Designing a nanobody against a putative addiction module antidote protein

How does a binder cover a surface where carboxylates lie beside histidines, a tyrosine and nonpolar side chains? That is the problem posed by this largely helical site on a putative addiction module antidote protein from Gammaproteobacteria. All structures and outcomes here are computed predictions, not laboratory measurements.

Target sequence: MARNVRATHNEHLRDPEIAAEYLSEALQDGEAAVILMALRNIAEAQEDGISGLAQRSELGRESMYKMLSAAGNPKLSSFTKVIRGLGLKLKVESDFEHRPAI

Starting nanobody: EVQLVESGGGLVQPGGSLRLSCAASGFTFSNAYMYWVRQAPGKGLEWVATIFRRSGKAYYVDSVKGRFTISRDNAKKSLYLQMNSLRAEDTAVYYCARFEIYGDPDYPDGGGLDYRGQGTLVTVSS

Predicted complex (target, then binder):
Amino acid sequence: MARNVRATHNEHLRDPEIAAEYLSEALQDGEAAVILMALRNIAEAQEDGISGLAQRSELGRESMYKMLSAAGNPKLSSFTKVIRGLGLKLKVESDFEHRPAI
Amino acid sequence: EVQLVESGGGLVQPGGSLRLSCAASGFTFSNAYMYWVRQAPGKGLEWVATIFRRSGKAYYVDSVKGRFTISRDNAKKSLYLQMNSLRAEDTAVYYCARFEIYGDPDYPDGGGLDYRGQGTLVTVSS
Repeated sequence: MARNVRATHNEHLRDPEIAAEYLSEALQDGEAAVILMALRNIAEAQEDGISGLAQRSELGRESMYKMLSAAGNPKLSSFTKVIRGLGLKLKVESDFEHRPAI
Repeated sequence: EVQLVESGGGLVQPGGSLRLSCAASGFTFSNAYMYWVRQAPGKGLEWVATIFRRSGKAYYVDSVKGRFTISRDNAKKSLYLQMNSLRAEDTAVYYCARFEIYGDPDYPDGGGLDYRGQGTLVTVSS
């Protein structure tokens, strides 16, 4: 019998270091749906909810809910606003194993 | 069918050590975010440790830092918790839990975020 641990998981996703690692792993997968689901889980864990995150991110509440839906396809500007609203920053690192051929 | 089977619990004196194991089946283990939770007698569920699937970075509740080590073996589909310097307050039933990154966010019961086994009882007593 499955038992739900969602509340415990949400408390721990409020830790910015854990949220950053969680989202960073989703970004490494590269699939848009995975990235948006990870972002939604972090957003739902926020103490002020998705609506409060939308306000901190300078996005409309409807735009935030749509972006984080299963079929969302956000503009890059919207995505970066959400990252900043979460108190996170993006960094790109060299992927030595996938350097292009000369 | 998803299964998570905990083992390795037992009776141990304060200061002792135990190693818990969790055998997983029925899902792609390497895609899962894995963690240990525990429930002391008459208490609520407490998060203990998390290990990330790519980086292998581990995070712990403050009360176990420096004493417990979480690890995983993706080839064996297994999750582990090495518990050292055990204290009476560590007495609990320990469960492993999973969260699938590919879980459906519209699933109202939390998708792949669950614990399923009977757990494994750890008793720390003089």

Residues are numbered sequentially along each chain, not by an antibody convention. Every mutation is in the binder, and each mutant is compared with the parent sequence, the best design so far.

Problem: What does L113→E in CDR3 do?

Solution: It is expected to make little difference. Leucine rests against target V5 and H9, whereas glutamate only grazes target A2. Elsewhere, binder T50 leaves target H12 and binder R54 settles against target D29.

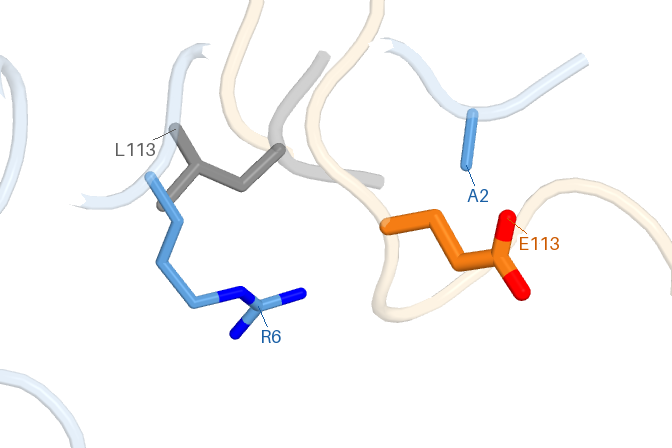
L113→E by target A2 and R6, old binder overlaid on the new pose, with the old side chain gray, the new orange and target residues blue. Dashes in these pictures mark polar contacts in a single prediction; the text counts only contacts that most of the models share.

Problem: How does R53→P in CDR2 fare?

Solution: Predicted binding holds steady. Arginine's backbone hydrogen bond to target E25 and salt bridge to D29 give way to simple contact with E25. Binder R54 gains packing against target D29, which may compensate.

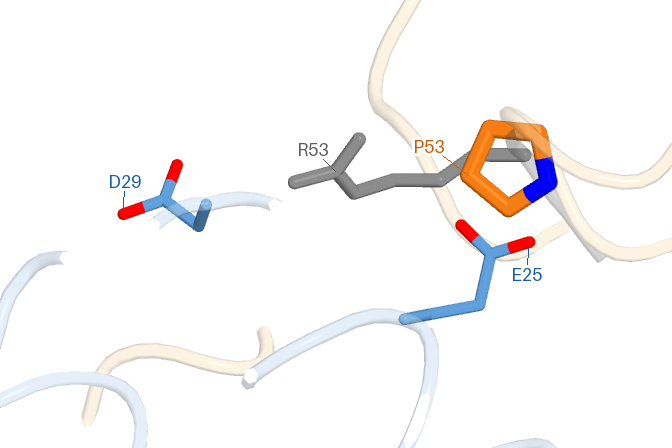
R53→P with target E25 and D29.

Problem: What follows from Y102→V in CDR3?

Solution: The mutation is expected to be neutral. Valine keeps tyrosine's contact with target V34 and adds M37, so the ring seems dispensable.

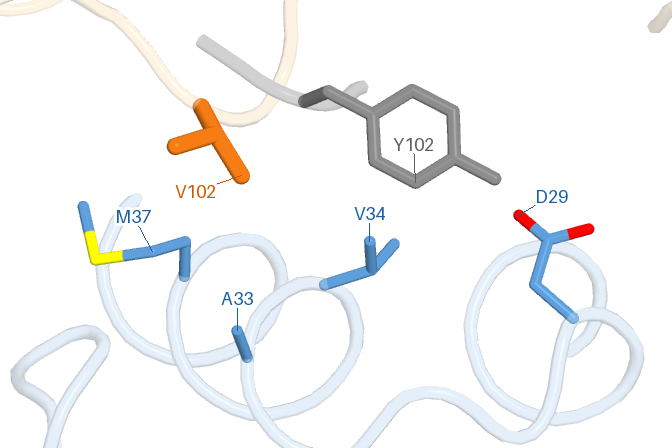
Y102→V among target D29, A33, V34 and M37.

Problem: What is the effect of F52→H in CDR2?

Solution: It is expected to hurt greatly. Phenylalanine lies against target E21, Y22 and E25, while the mutant cannot be placed reliably. A smaller, more polar ring probably covers the tyrosine and the glutamates' carbon stems less well.

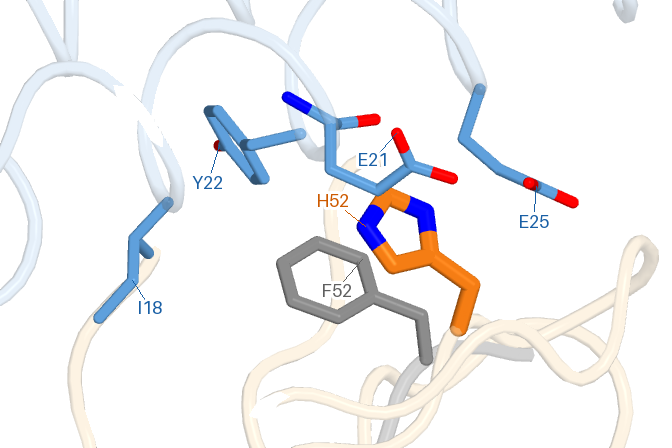
F52→H with target I18, E21, Y22 and E25.

Problem: And F52→K?

Solution: Lysine, too, is expected to hurt badly. The phenylalanine contacts give way to an uncertain binding arrangement. Despite the nearby target glutamates, positive charge apparently cannot replace a flat nonpolar face.

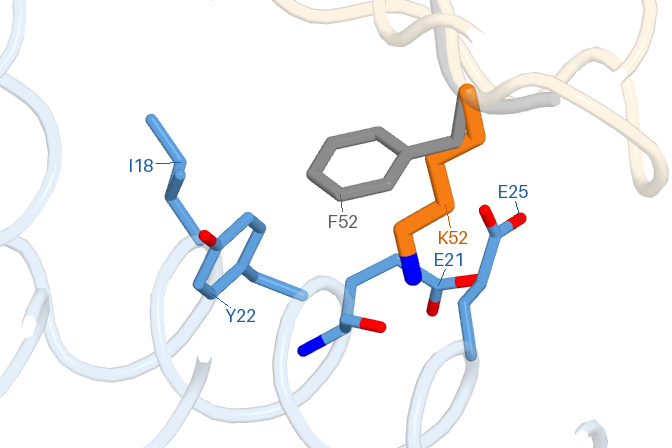
The F52→K mutant overlaid on the earlier pose, with target I18, E21, Y22 and E25.

Problem: What comes of I101→V in CDR3?

Solution: No real change is predicted. Isoleucine touches target V34, and the shorter valine meets Y22, M37 and A38 instead, plausibly an even exchange of nonpolar contact.

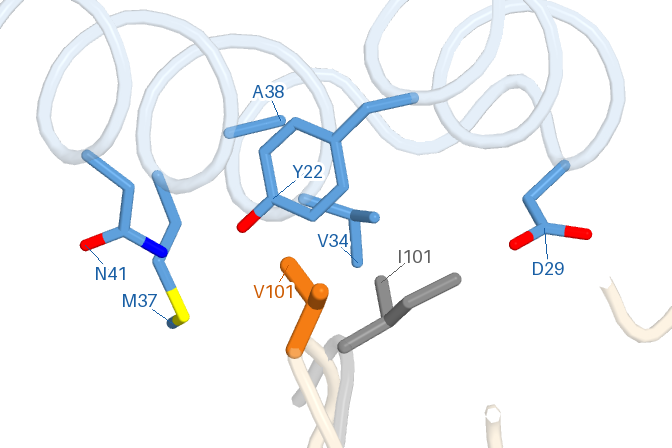
I101→V among target Y22, D29, V34, M37, A38 and N41.

Problem: How does F99→M in CDR3 compare?

Solution: It is expected neither to help nor to hurt. Flexible, nonpolar methionine retains phenylalanine's contacts with target H9 and Y22, losing the one with N41.

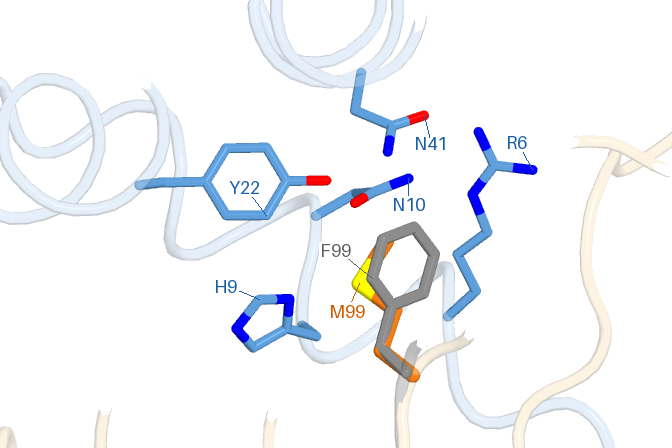
F99→M near target R6, H9, N10, Y22 and N41.

Problem: What does G110→A in CDR3 do?

Solution: The prediction stays level. Neither residue has a lasting contact with the target, and binder Y59 loses its packing with target E21 at no evident cost.

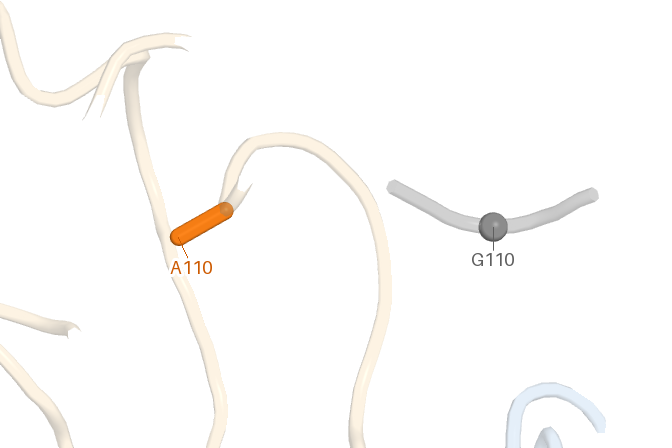
G110→A, old binder overlaid on the new pose, with no target residue close enough to draw.

Problem: What about R53→S?

Solution: This mutant is expected to match the parent sequence. Serine keeps the backbone hydrogen bond to target E25 and also bonds to it through its hydroxyl, perhaps offsetting the lost salt bridge to D29.

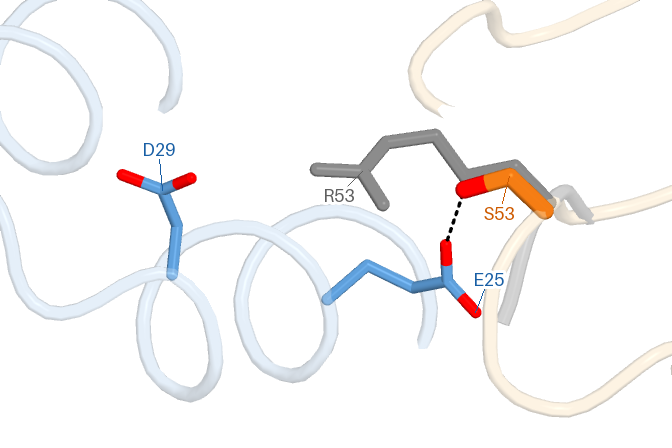
R53→S beside target E25 and D29.

Problem: How does F99→D fare?

Solution: It is expected to help, and this mutant becomes the parent sequence. Phenylalanine touches target H9, Y22 and N41; aspartate keeps only Y22 but hydrogen-bonds to it. Pairing with the tyrosine hydroxyl may outweigh the lost contacts, which include that of binder T50 with target H12.

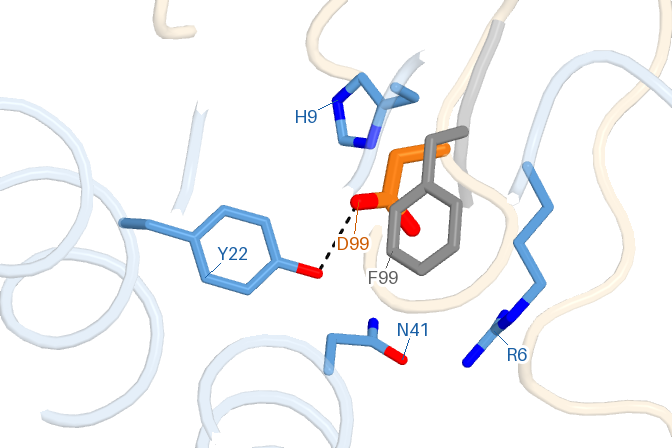
F99→D with target R6, H9, Y22 and N41.

Problem: What is the effect of L113→D?

Solution: Little change is expected. In this parent sequence leucine merely brushes target R6, so an aspartate with no stable contact gives up little.

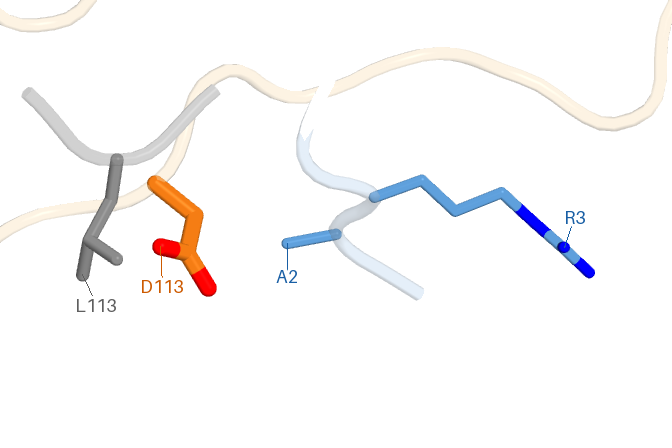
L113→D near target A2 and R3.

Problem: What follows from Y33→V in CDR1?

Solution: Valine is expected to help and is carried forward. Tyrosine leans on target Y22, while valine scarcely reaches E25. However, binder D99 gains a hydrogen bond to target H9, and binder W47 and K57 gain packing with target I18 and E21, respectively. Removing the bulky ring may let these residues seat better.

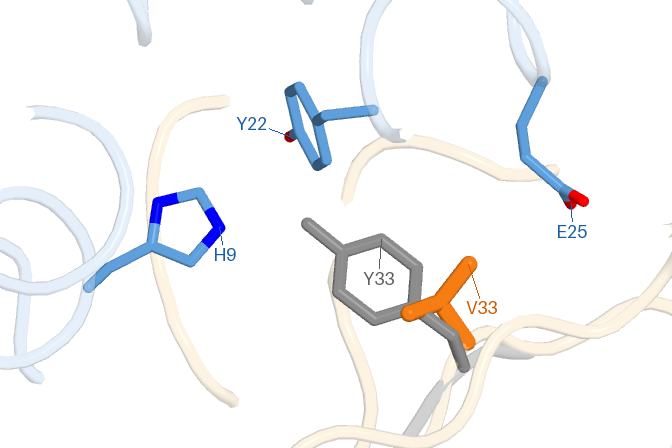
Y33→V with target H9, Y22 and E25.

Problem: How does L113→I compare?

Solution: Predicted binding is about the same. Both isomers touch target H9 and hydrogen-bond to V5, backbone to backbone. Isoleucine trades a backbone hydrogen bond to target N4 for contact with T8, and binder D109 gains a backbone hydrogen bond to target R6.

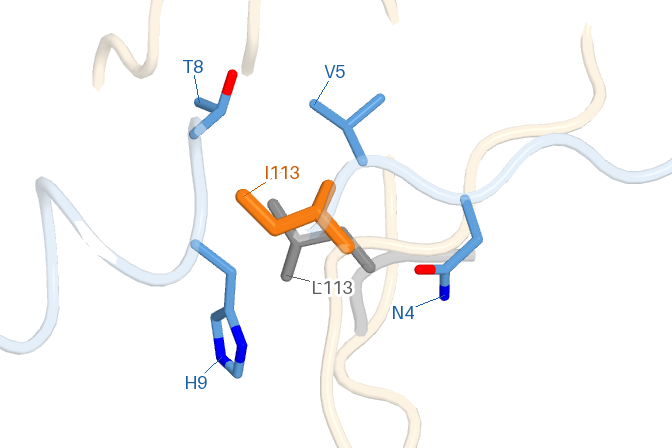
L113→I among target N4, V5, T8 and H9.

Problem: What does Y102→L do?

Solution: This mutation is expected to help, so it joins the parent sequence. Tyrosine hydrogen-bonds to the backbone of target Y22 and touches A26 and V34; leucine nestles against Y22 and A26. Binder K57 loses its packing with target E21. Leucine's shape may suit this nonpolar patch, although the shorter valine brings no gain in the starting design.

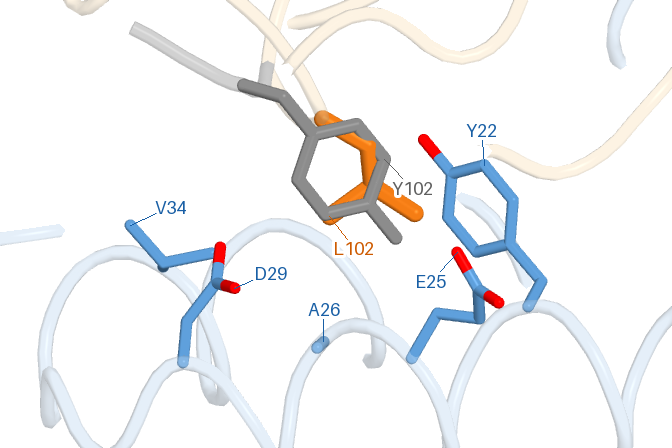
Y102→L with target Y22, E25, A26, D29 and V34.

Problem: What comes of D99→E?

Solution: It is expected to hurt severely. Glutamate still hydrogen-bonds to target Y22, but the bond to H9 becomes mere contact. Binder I101 loses target M37 and A38, and binder L102 loses target Y22. With charge unchanged, the extra methylene probably pushes the loop out of place.

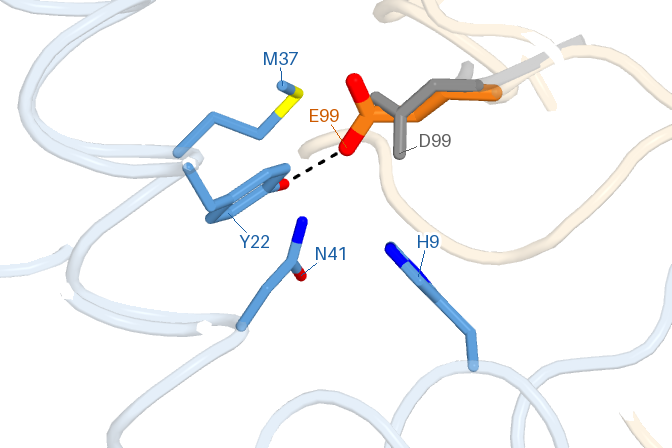
D99→E near target H9, Y22, M37 and N41.

Problem: How does L102→D fare?

Solution: Aspartate here is expected to hurt a great deal. Leucine's contacts with target Y22 and A26 vanish, and nothing lasting replaces them. A carboxylate is probably costly to bury on this patch, especially near target D29.

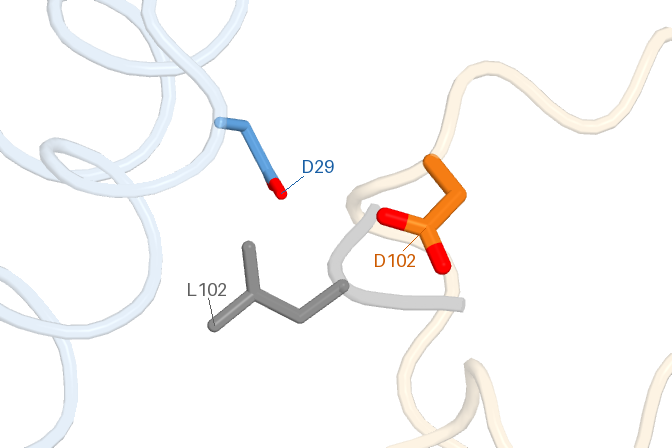
L102→D by target D29, old binder overlaid on the new pose.

Problem: What about L113→K?

Solution: The expected effect is negligible. Lysine gives up leucine's contacts with target T8 and H9, and binder L45 loses its backbone hydrogen bond to target T8. New packing by binder K57, Y59 and E100 with target E21, E17 and R6, respectively, may compensate.

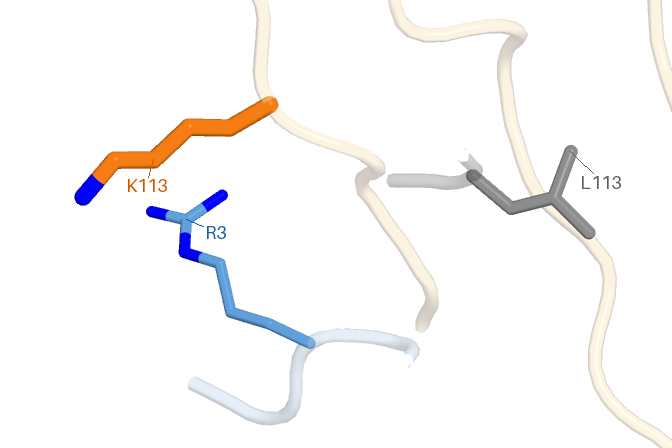
L113→K by target R3, old binder overlaid on the new pose.

Problem: What does L113→E do in the current parent sequence?

Solution: It is again expected to be neutral, though the pose shifts. Glutamate skims target R3 and N4 in place of T8 and H9. Binder Y35 and L45 lose their hydrogen bonds to target H9 and T8, while binder Y59, Y107 and P108 reach target E17, M37 and A70, respectively, perhaps balancing the loss.

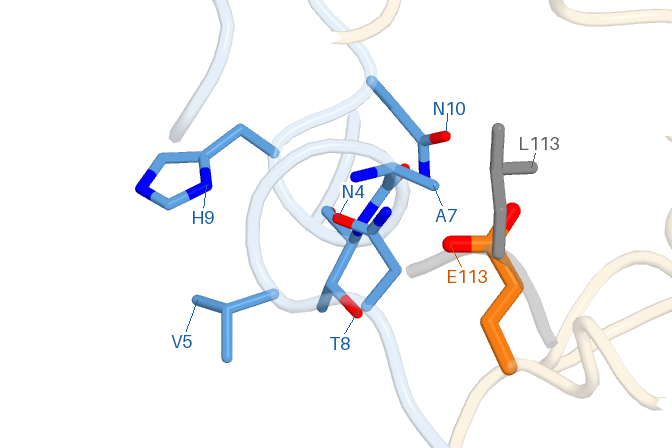
L113→E among target N4, V5, A7, T8, H9 and N10.

The best design carries Y33→V, F99→D and Y102→L. Together they are expected to help greatly relative to the start, and the interface is modelled with confidence.

Final sequence: EVQLVESGGGLVQPGGSLRLSCAASGFTFSNAVMYWVRQAPGKGLEWVATIFRRSGKAYYVDSVKGRFTISRDNAKKSLYLQMNSLRAEDTAVYYCARDEILGDPDYPDGGGLDYRGQGTLVTVSS

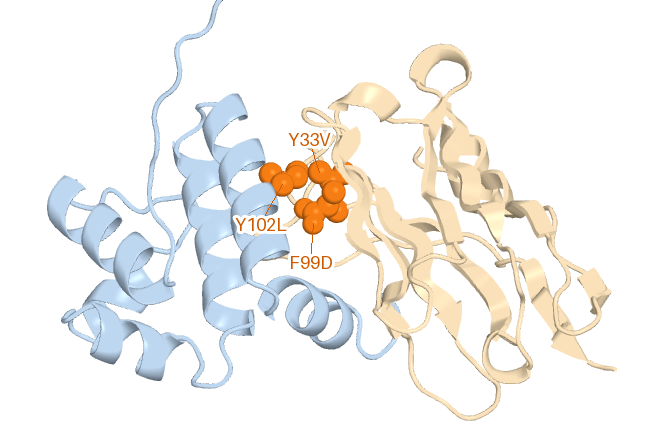
The final complex, target pale blue and binder pale orange, with side chains that differ from the start as orange spheres.

What does this target want from a binder? The predictions favor surrounding target Y22 with phenylalanine at binder position 52, leucine at 102 and a short carboxylate at 99, which hydrogen-bonds to both target Y22 and H9. They prefer compact valine to tyrosine at binder position 33. Position 101 supplies nonpolar contact with target M37 and A38, and accepts isoleucine or valine in the starting design.

Around this core, binder R53, R54, S55, K57 and Y59 offer salt bridges and hydrogen bonds to the acidic patch of target E21, E25 and D29, while binder Y35, W47 and T50 meet the target's histidines. Of these positions only 53 is varied, and it tolerates proline or serine. Binder position 113 accepts nonpolar, acidic and basic side chains alike.

The predictions argue against histidine or lysine at binder position 52, aspartate at 102 and glutamate at 99. They favor nonpolar cover at 52 and 102, and an acid at 99 only when its length fits.